Substitutions in a nanobody against collagen XX

The target is a fibronectin type-III domain of the human collagen alpha-1(XX) chain.

Target sequence: PRHLGFSDVSHDAARVFWEGAPRPVRLVRVTYVSSEGGHSGQTEAPGNATSATLGPLSSSTTYTVRVTCLYPGGGSSTLTGRVTTKKA

Starting nanobody, numbered sequentially along the chain: QVQLVETGGGLVQAGGSLRLSCAASGRSIRDYRMAWFRQAPGTEREFVALILLKGGTLYADSVKGRFVISRDNDKNMAYLQMNSLKSEDTAIYYCGALRVTDGYYVINRDTMDYWGQGTQVTVSS

Computed backbone of the complex, before any changes:
Amino acid sequence: PRHLGFSDVSHDAARVFWEGAPRPVRLVRVTYVSSEGGHSGQTEAPGNATSATLGPLSSSTTYTVRVTCLYPGGGSSTLTGRVTTKKA
Amino acid sequence: QVQLVETGGGLVQAGGSLRLSCAASGRSIRDYRMAWFRQAPGTEREFVALILLKGGTLYADSVKGRFVISRDNDKNMAYLQMNSLKSEDTAIYYCGALRVTDGYYVINRDTMDYWGQGTQVTVSS
């Protein structure tokens, strides 16, 4: 199974990273939603990216993070993980 | 049970290079993500570099482009090549190992399964 990793977790940011897909990727979309549902965001990265920085985030907050690889000609794959920011 | 021992630390002039080694015993590192962290006096242990099972790497912004993490699974070793060293790189460097599991994971000082004892790197100006 594929793995979604998190590093550099602070009170207002985190880095998410993933292993590259087994085939070329057109675009990577990263979304995050707080567990309470009140804060969300999205960013995009080039298809060859393997990490992205999330922020600004709320402190002491758990986010569900999804990393979606979009393939040429359609189709996608998604990795999901959760990360909790530190107290401010 | 994995035991980790770092070697290769020392005193080096700014702009110089140093290579750290992390020898593992007890189990093969093939099942582990390997990382380097560092801790300067008065600070928390901070992430430096990570290498995944298939060779993917991640670096702290402060070292990207200057440090290179690598692994040799046959020798049960991980390495950190440190180039263009700065005084800010002075710290105790720790090797860490994190077992691969399904799903997601967090890399920080509290989540590594095993730590080495550390090796001192001192960069003089």
């Amino acid at each position: 199974p594929r793995h979604l990793g998190f590093s550099d977790v602070s009170h207002d940011a985190a880095r998410v990273f993933w292993e590259g897909a087994p085939r070329p990727v057109r675009l990577v979309r990263v979304t995050y939603v707080s567990s309470e549902g009140g804060h969300s965001g999205q960013t995009e990265a080039p298809g060859n990216a393997t990490s992205a920085t999330l922020g600004p985030l709320s402190s002491s907050t758990t986010y569900t993070v999804r990393v979606t690889c979009l393939y040429p000609g359609g189709g996608s794959s998604t990795l999901t993980g959760r990360v909790t920011t530190k107290k401010a | 049970q994995v035991q980790l021992v770092e070697t290769g630390g020392g005193l080096v002039q700014a702009g110089g290079s140093l290579r750290l080694s992390c020898a593992a015993s007890g189990r093969s590192i093939r099942d582990y993500r390997m990382a380097w962290f560092r801790q300067a006096p008065g600070t928390e242990r901070e992430f430096v570099a990570l290498i995944l099972l298939k060779g993917g790497t991640l670096y702290a912004d402060s070292v990207k482009g200057r440090f290179v993490i690598s692994r040799d699974n046959d020798k049960n070793m991980a390495y950190l090549q440190m180039n263009s060293l700065k005084s800010e790189d002075t710290a105790i460097y720790y090797c860490g190992a994190l077992r691969v599991t399904d799903g997601y994971y967090v890399i920080n000082r509290d989540t590594m399964d095993y730590w080495g004892q550390g090796t001192q790197v001192t960069v003089s100006s």

Every structure and binding effect described here is a computational prediction, not a measurement.

1. Under the L52T and I107F variant, interaction with the target is predicted to be strongly disfavoured. In the starting design, which is the first template, CDR2 residue L52 rests against target E19, while I107 in CDR3 pairs its backbone with target F6 and touches F17. The variant has no reliable modelled pose, so neither substitution can be singled out.

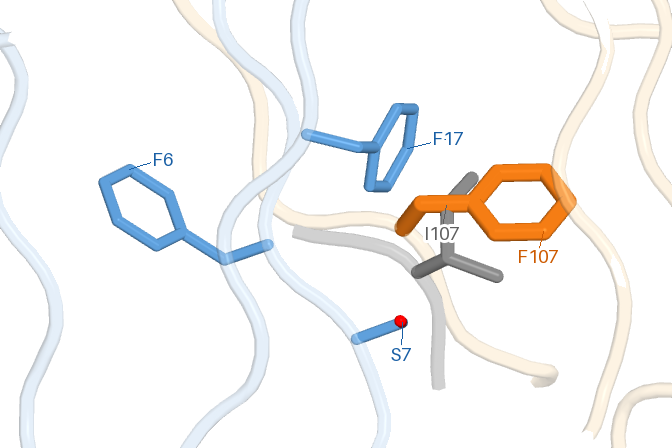
I107F near target F6, S7 and F17, with the old side chain gray, the new one orange and target residues blue. Only one of the repeated predictions is pictured each time, with dashes for its possible hydrogen bonds; the text follows the consensus of the predictions, so the two can differ.

2. Following V106Y and R109Y in CDR3, the binder is predicted to bind about as strongly as before. Y106 keeps the valine's contact with target F6, reaches V83 and hydrogen bonds to the R82 backbone. Y109 removes a positive charge near target K86 but makes no lasting contact. These apparent benefits bring no net gain, and the template stays.

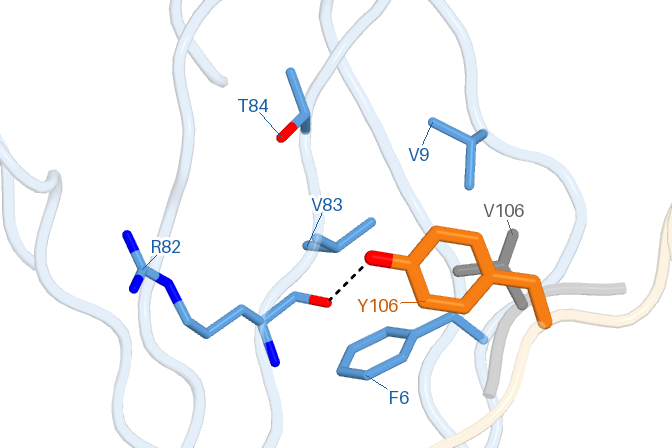
V106Y near target F6, V9, R82, V83 and T84.

3. The modelled complex with the binder bearing Y104D is likely looser than with the template. This CDR3 tyrosine lies against target L4, F6, G81 and R82. Aspartate retains G81 and hydrogen bonds to the R82 backbone, but loses L4 and F6. A small charged group seems a poor replacement for a ring covering hydrophobic surface.

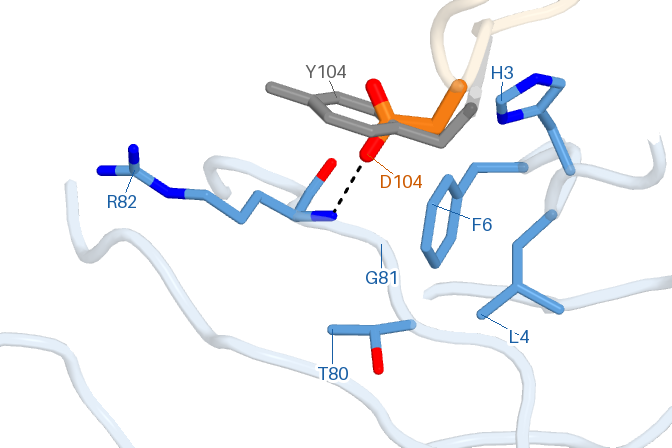
Y104D near target L4, F6, G81 and R82.

4. Relative to the template, the variant with R33E in CDR1 and D102N in CDR3 is expected to bind far worse. Both original residues only graze target H3, and the variant cannot be placed with confidence. Glutamate might be repelled by target E19, but the contacts do not establish a cause.

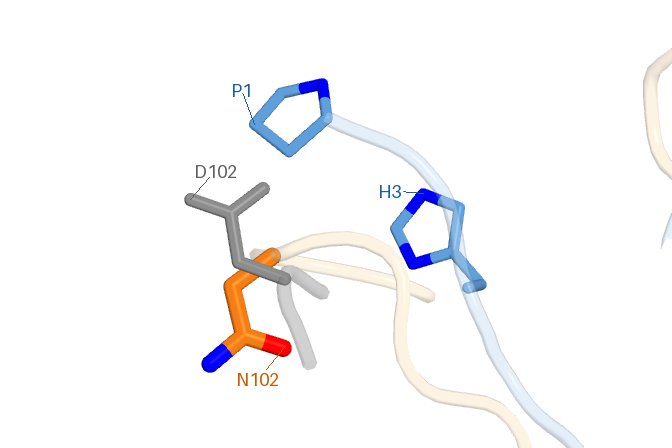
D102N near target P1 and H3, with the variant laid onto the earlier design's pose.

5. With L58E and D102K, binding is predicted to be disfavoured. L58 in CDR2 lies against target R15 and F17. Glutamate keeps F17 and hydrogen bonds to S51, but gives up R15, and binder Y59 loses its backbone bond to that arginine. K102, like the aspartate, only brushes target H3. The losses at R15 may outweigh a new salt bridge between binder R33 and target E19.

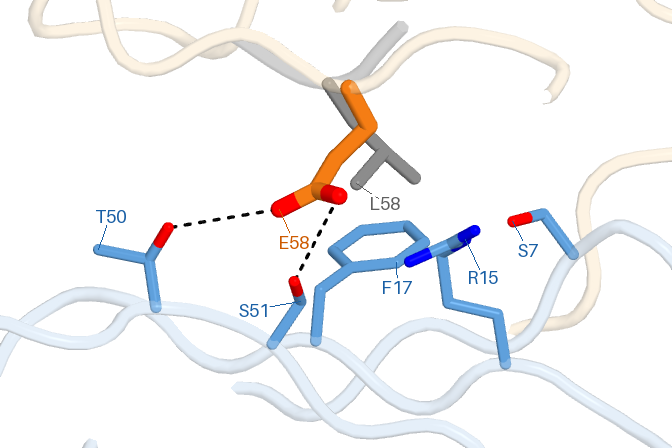
L58E near target R15, F17 and S51.

6. Following R33W, the binder is predicted to bind more strongly. Where arginine hardly reached target H3, tryptophan lies against H3, G5 and F17 and hydrogen bonds to E19. Its broad ring and polar NH appear to suit this mixed surface. Binder Y105 gives up its packing against target H3, L4 and G5, while CDR2 gains contacts with F17 and E19. This variant becomes the template.

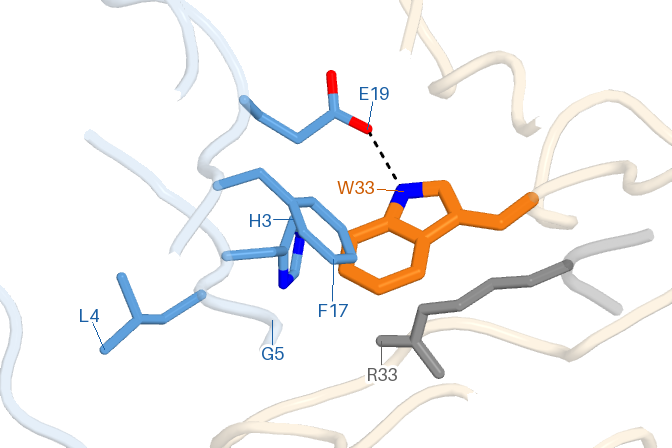
R33W near target H3, G5, F17 and E19.

7. The modelled complex with the binder bearing T101I is likely no different in strength from that with the template. Either residue at this CDR3 position makes a backbone hydrogen bond to target H3, which may explain why the side chain matters little. T101 stays.

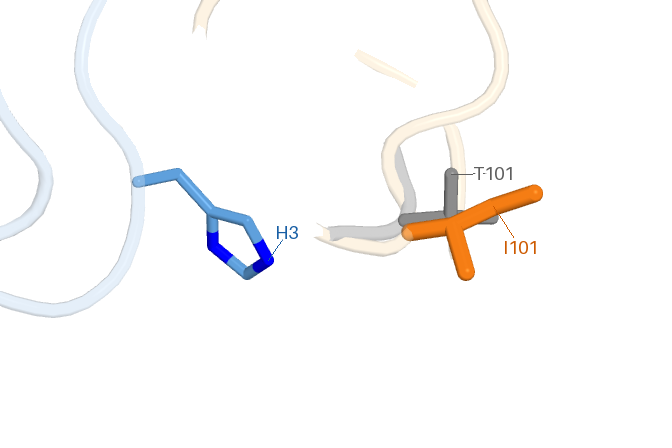
T101I near target H3.

8. Relative to the template, the combination of G56T, L58Y and Y104D is predicted to bind far worse. It enlarges CDR2 residues beside target T50, R15 and F17 and removes the ring covering L4 and F6. No dependable pose emerges. Y104D is unfavourable alone and plausibly contributes, but the other substitutions cannot be judged separately.

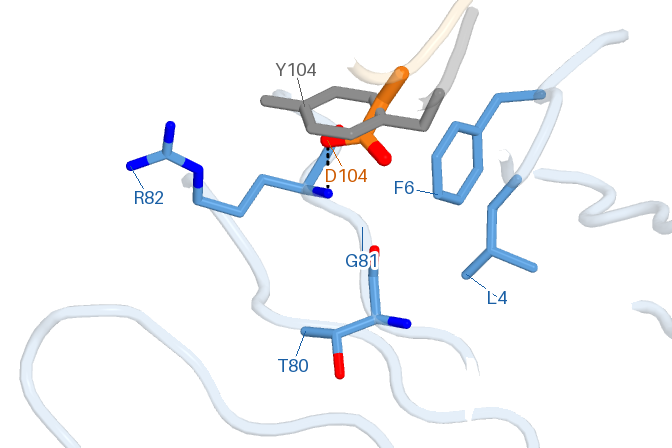
Y104D near target L4, F6, G81 and R82.

9. Under the V106N variant, interaction with the target is expected to be disfavoured. Valine sits against target F6, whereas asparagine only skims F6 and V83. Since a tyrosine-bearing variant is tolerated, this patch seems to prefer a greasy or aromatic side chain to a small amide.

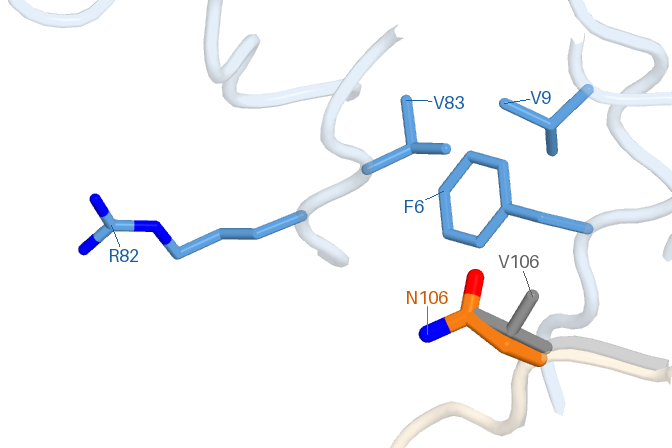
V106N near target F6, V9 and V83.

10. Following L50T and L53N in CDR2, the binder is predicted to bind much more weakly. T50 still meets target F17, but N53 loses the leucine's packing and backbone hydrogen bond at target E19. Binder W33 also loses its bond to E19, and Y59 its bond to R15. Binder K54 and G56 gain contacts with E19, apparently without compensating.

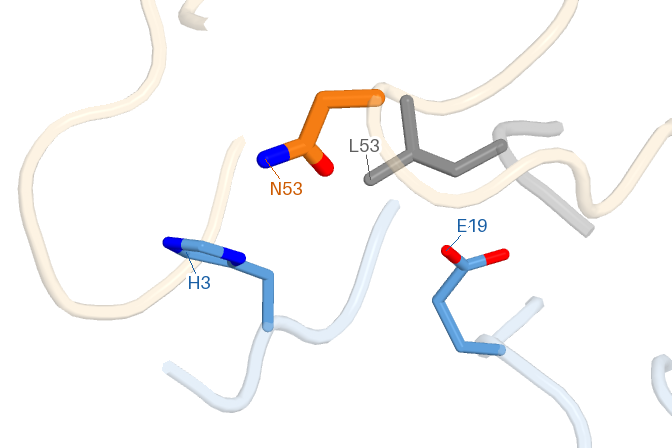
L53N near target H3 and E19.

11. The modelled complex with the binder bearing W33F and L58S is likely far looser than with the template. Phenylalanine keeps target F17 but loses H3 and G5, and has no NH to offer E19. Serine hydrogen bonds to target R15 in place of the leucine's packing against R15 and F17. Both smaller side chains cover less surface, and either could contribute.

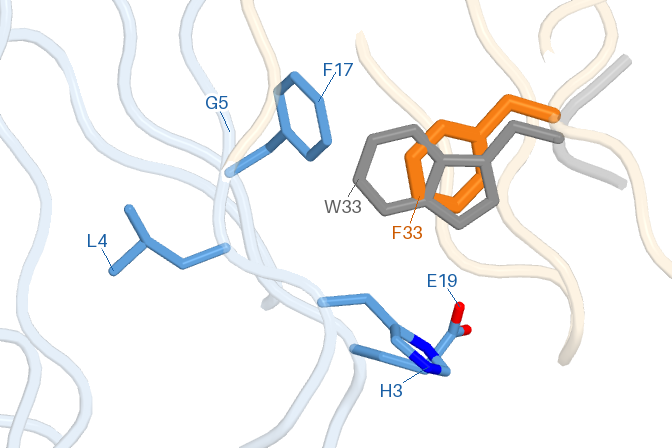
W33F near target H3, G5, F17 and E19.

12. Relative to the template, the variant with G56A and V106Y is predicted to bind better. Alanine's methyl group turns a glancing contact with target T50 into packing. Y106 again adds target V83 and a bond to the R82 backbone, and binder G103 pairs its backbone with target L4. V106Y gives no gain in variant 2, but both its partner and its template differ there, so credit remains shared. Both substitutions enter the template.

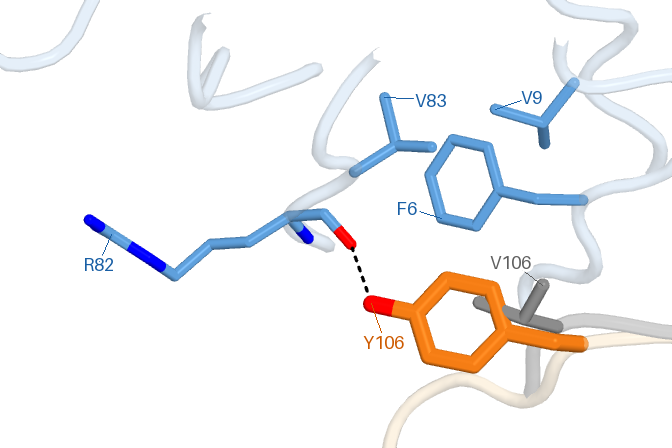
V106Y near target F6, R82 and V83.

13. With L52W and L53G, binding is predicted to be strongly disfavoured. In the template, L52 fits against target F17, W18 and E19, and the L53 backbone bonds to E19. The variant yields no trustworthy pose. Tryptophan may crowd the site, or glycine may loosen the loop.

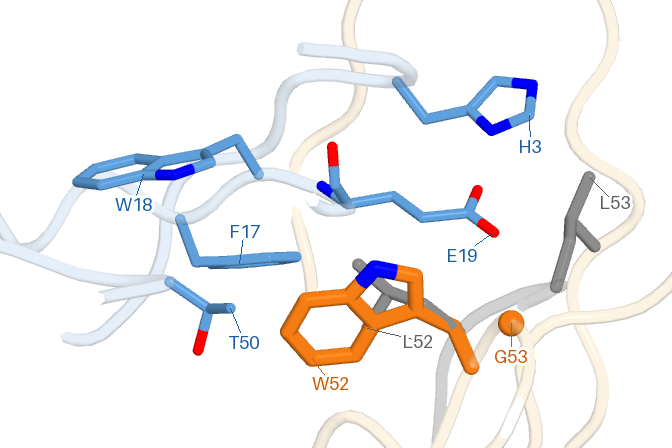
L52W and L53G near target F17, W18 and E19.

14. Following L50N and D102N, the binder is predicted to bind more weakly. N50 largely loses the leucine's contact with target F17, while position 102 remains at the fringe of target R2 and H3. Lost hydrophobic packing is a plausible cause, though removing a negative charge near R2 could also matter.

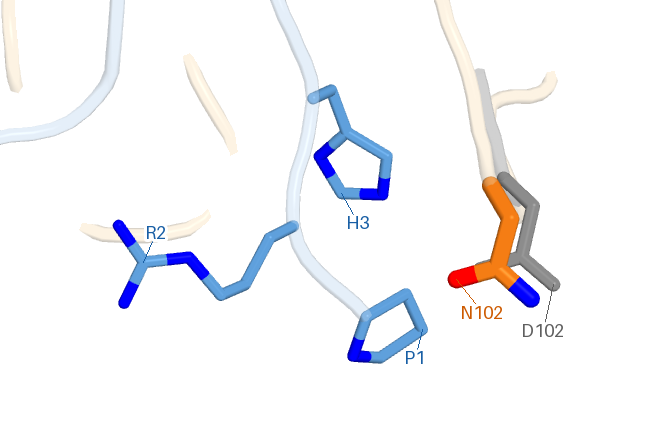
D102N near target P1, R2 and H3.

15. The complex with the binder bearing Y104G, Y105K and I107Y is expected to be far looser than with the template. These substitutions remove the ring over target L4 and F6 and alter the residues whose backbones pair with that strand. With no reliable pose, their separate effects are unknown.

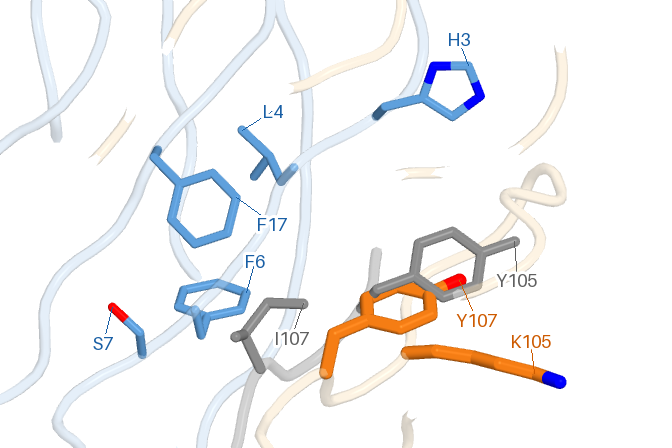
I107Y and Y105K near target L4, F6 and F17, with the variant laid onto the earlier design's pose.

16. Relative to the template, the variant with L50W and L58K is expected to bind far worse. W50 still contacts target F17. K58 forms a salt bridge with target D8, but leaves F17 and brings a positive charge against R15, whose salt bridge with binder D61 disappears. Charge repulsion may contribute, as may the tryptophan's bulk.

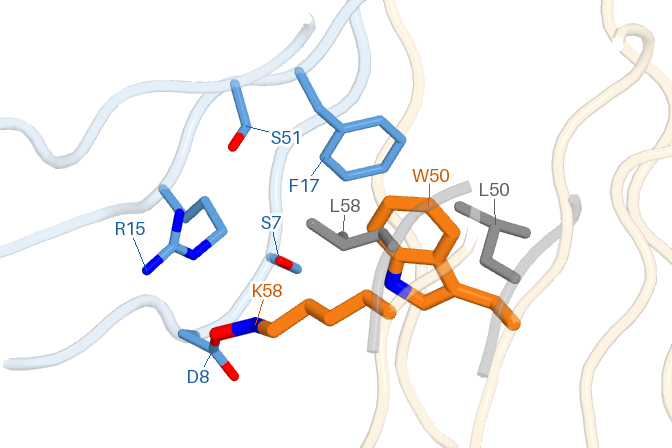
L58K and L50W near target D8, R15 and F17.

17. Under Y104D alone on the present template, interaction with the target is predicted to be strongly disfavoured. Aspartate again trades packing against target L4 and F6 for a bond to the R82 backbone. This time binder G103 also loses its backbone pairing with L4, suggesting that the ring helps seat CDR3.

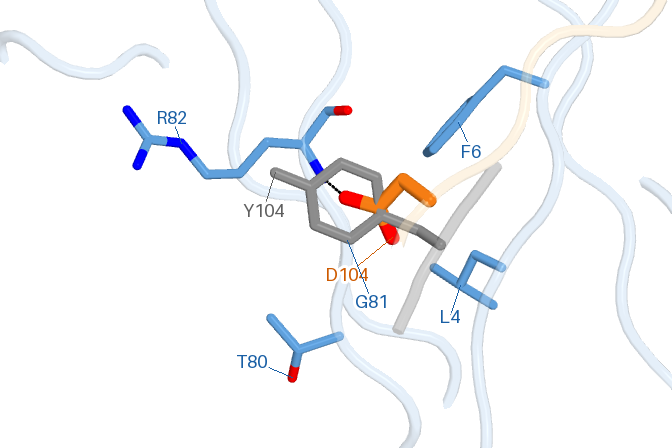
Y104D near target L4, F6, G81 and R82.

18. Following L52G, K54G and Y59K, the binder is predicted to bind more strongly. G52 gives up most of the leucine's contact with target F17, W18 and E19. G54 loses packing against E19 but keeps its backbone bond there, as K59 does with target R15. Elsewhere, binder W33 reaches target L4, A56 reaches F17, and the T57 backbone bonds to T50. Binder D61 loses its salt bridge, and Y106 its contacts with target F6 and R82. The glycines may let CDR2 settle differently, though no substitution is isolated. All three enter the template.

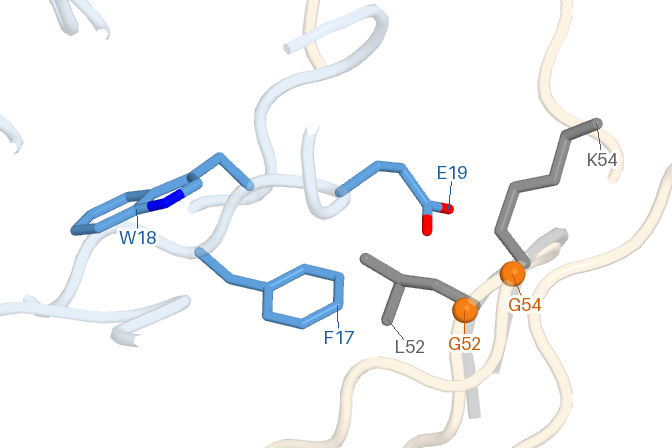
L52G and K54G near target F17, W18 and E19.

19. The complex with the binder bearing L50G and I107P is expected to be far looser than with the template, and its pose is uncertain. Glycine removes the side chain that meets target F17. Proline lacks a backbone NH and could disrupt the pairing of position 107 with target F6. The template is kept.

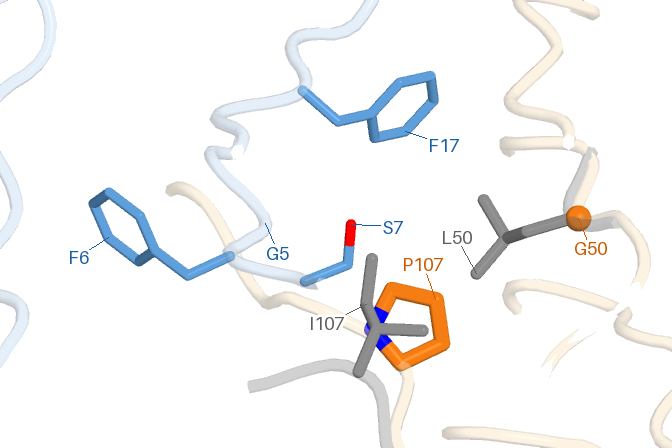
I107P and L50G near target G5, F6 and F17, with the variant laid onto the earlier design's pose.

The best design overall is variant 18, carrying R33W, L52G, K54G, G56A, Y59K and V106Y. It is predicted to bind far better than the starting design, with a confidently modelled interface.

Final sequence: QVQLVETGGGLVQAGGSLRLSCAASGRSIRDYWMAWFRQAPGTEREFVALIGLGGATLKADSVKGRFVISRDNDKNMAYLQMNSLKSEDTAIYYCGALRVTDGYYYINRDTMDYWGQGTQVTVSS

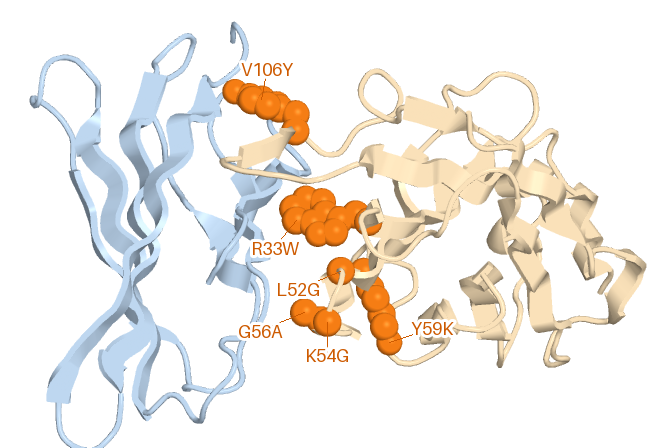
The final complex, with the target pale blue, the binder pale orange and side chains that differ from the start as orange spheres.

The predictions favour a binder whose CDR3 backbone pairs with target L4 and F6, through G103, Y105 and I107, and whose side chains cover the surrounding hydrophobic surface. Single substitutions give the clearest evidence: tryptophan at binder position 33 to span target H3 to F17 and bond to E19, tyrosine at 104 over target L4 and F6, and valine over asparagine at 106. Tyrosine also suits 106, finally contacting target V9, V83 and T84, while 101 accepts threonine or isoleucine.

In CDR2, the predictions favour leucines at 50 and 58 against target F17, L53 beside E19, and small residues at 52, 54 and 56, with backbone bonds to target R15, E19 and T50. These preferences are less certain because they come from combined substitutions. The changes to avoid are those that trade hydrophobic packing for a small polar group, put charge at 58 or 104, or place proline in the paired stretch of CDR3.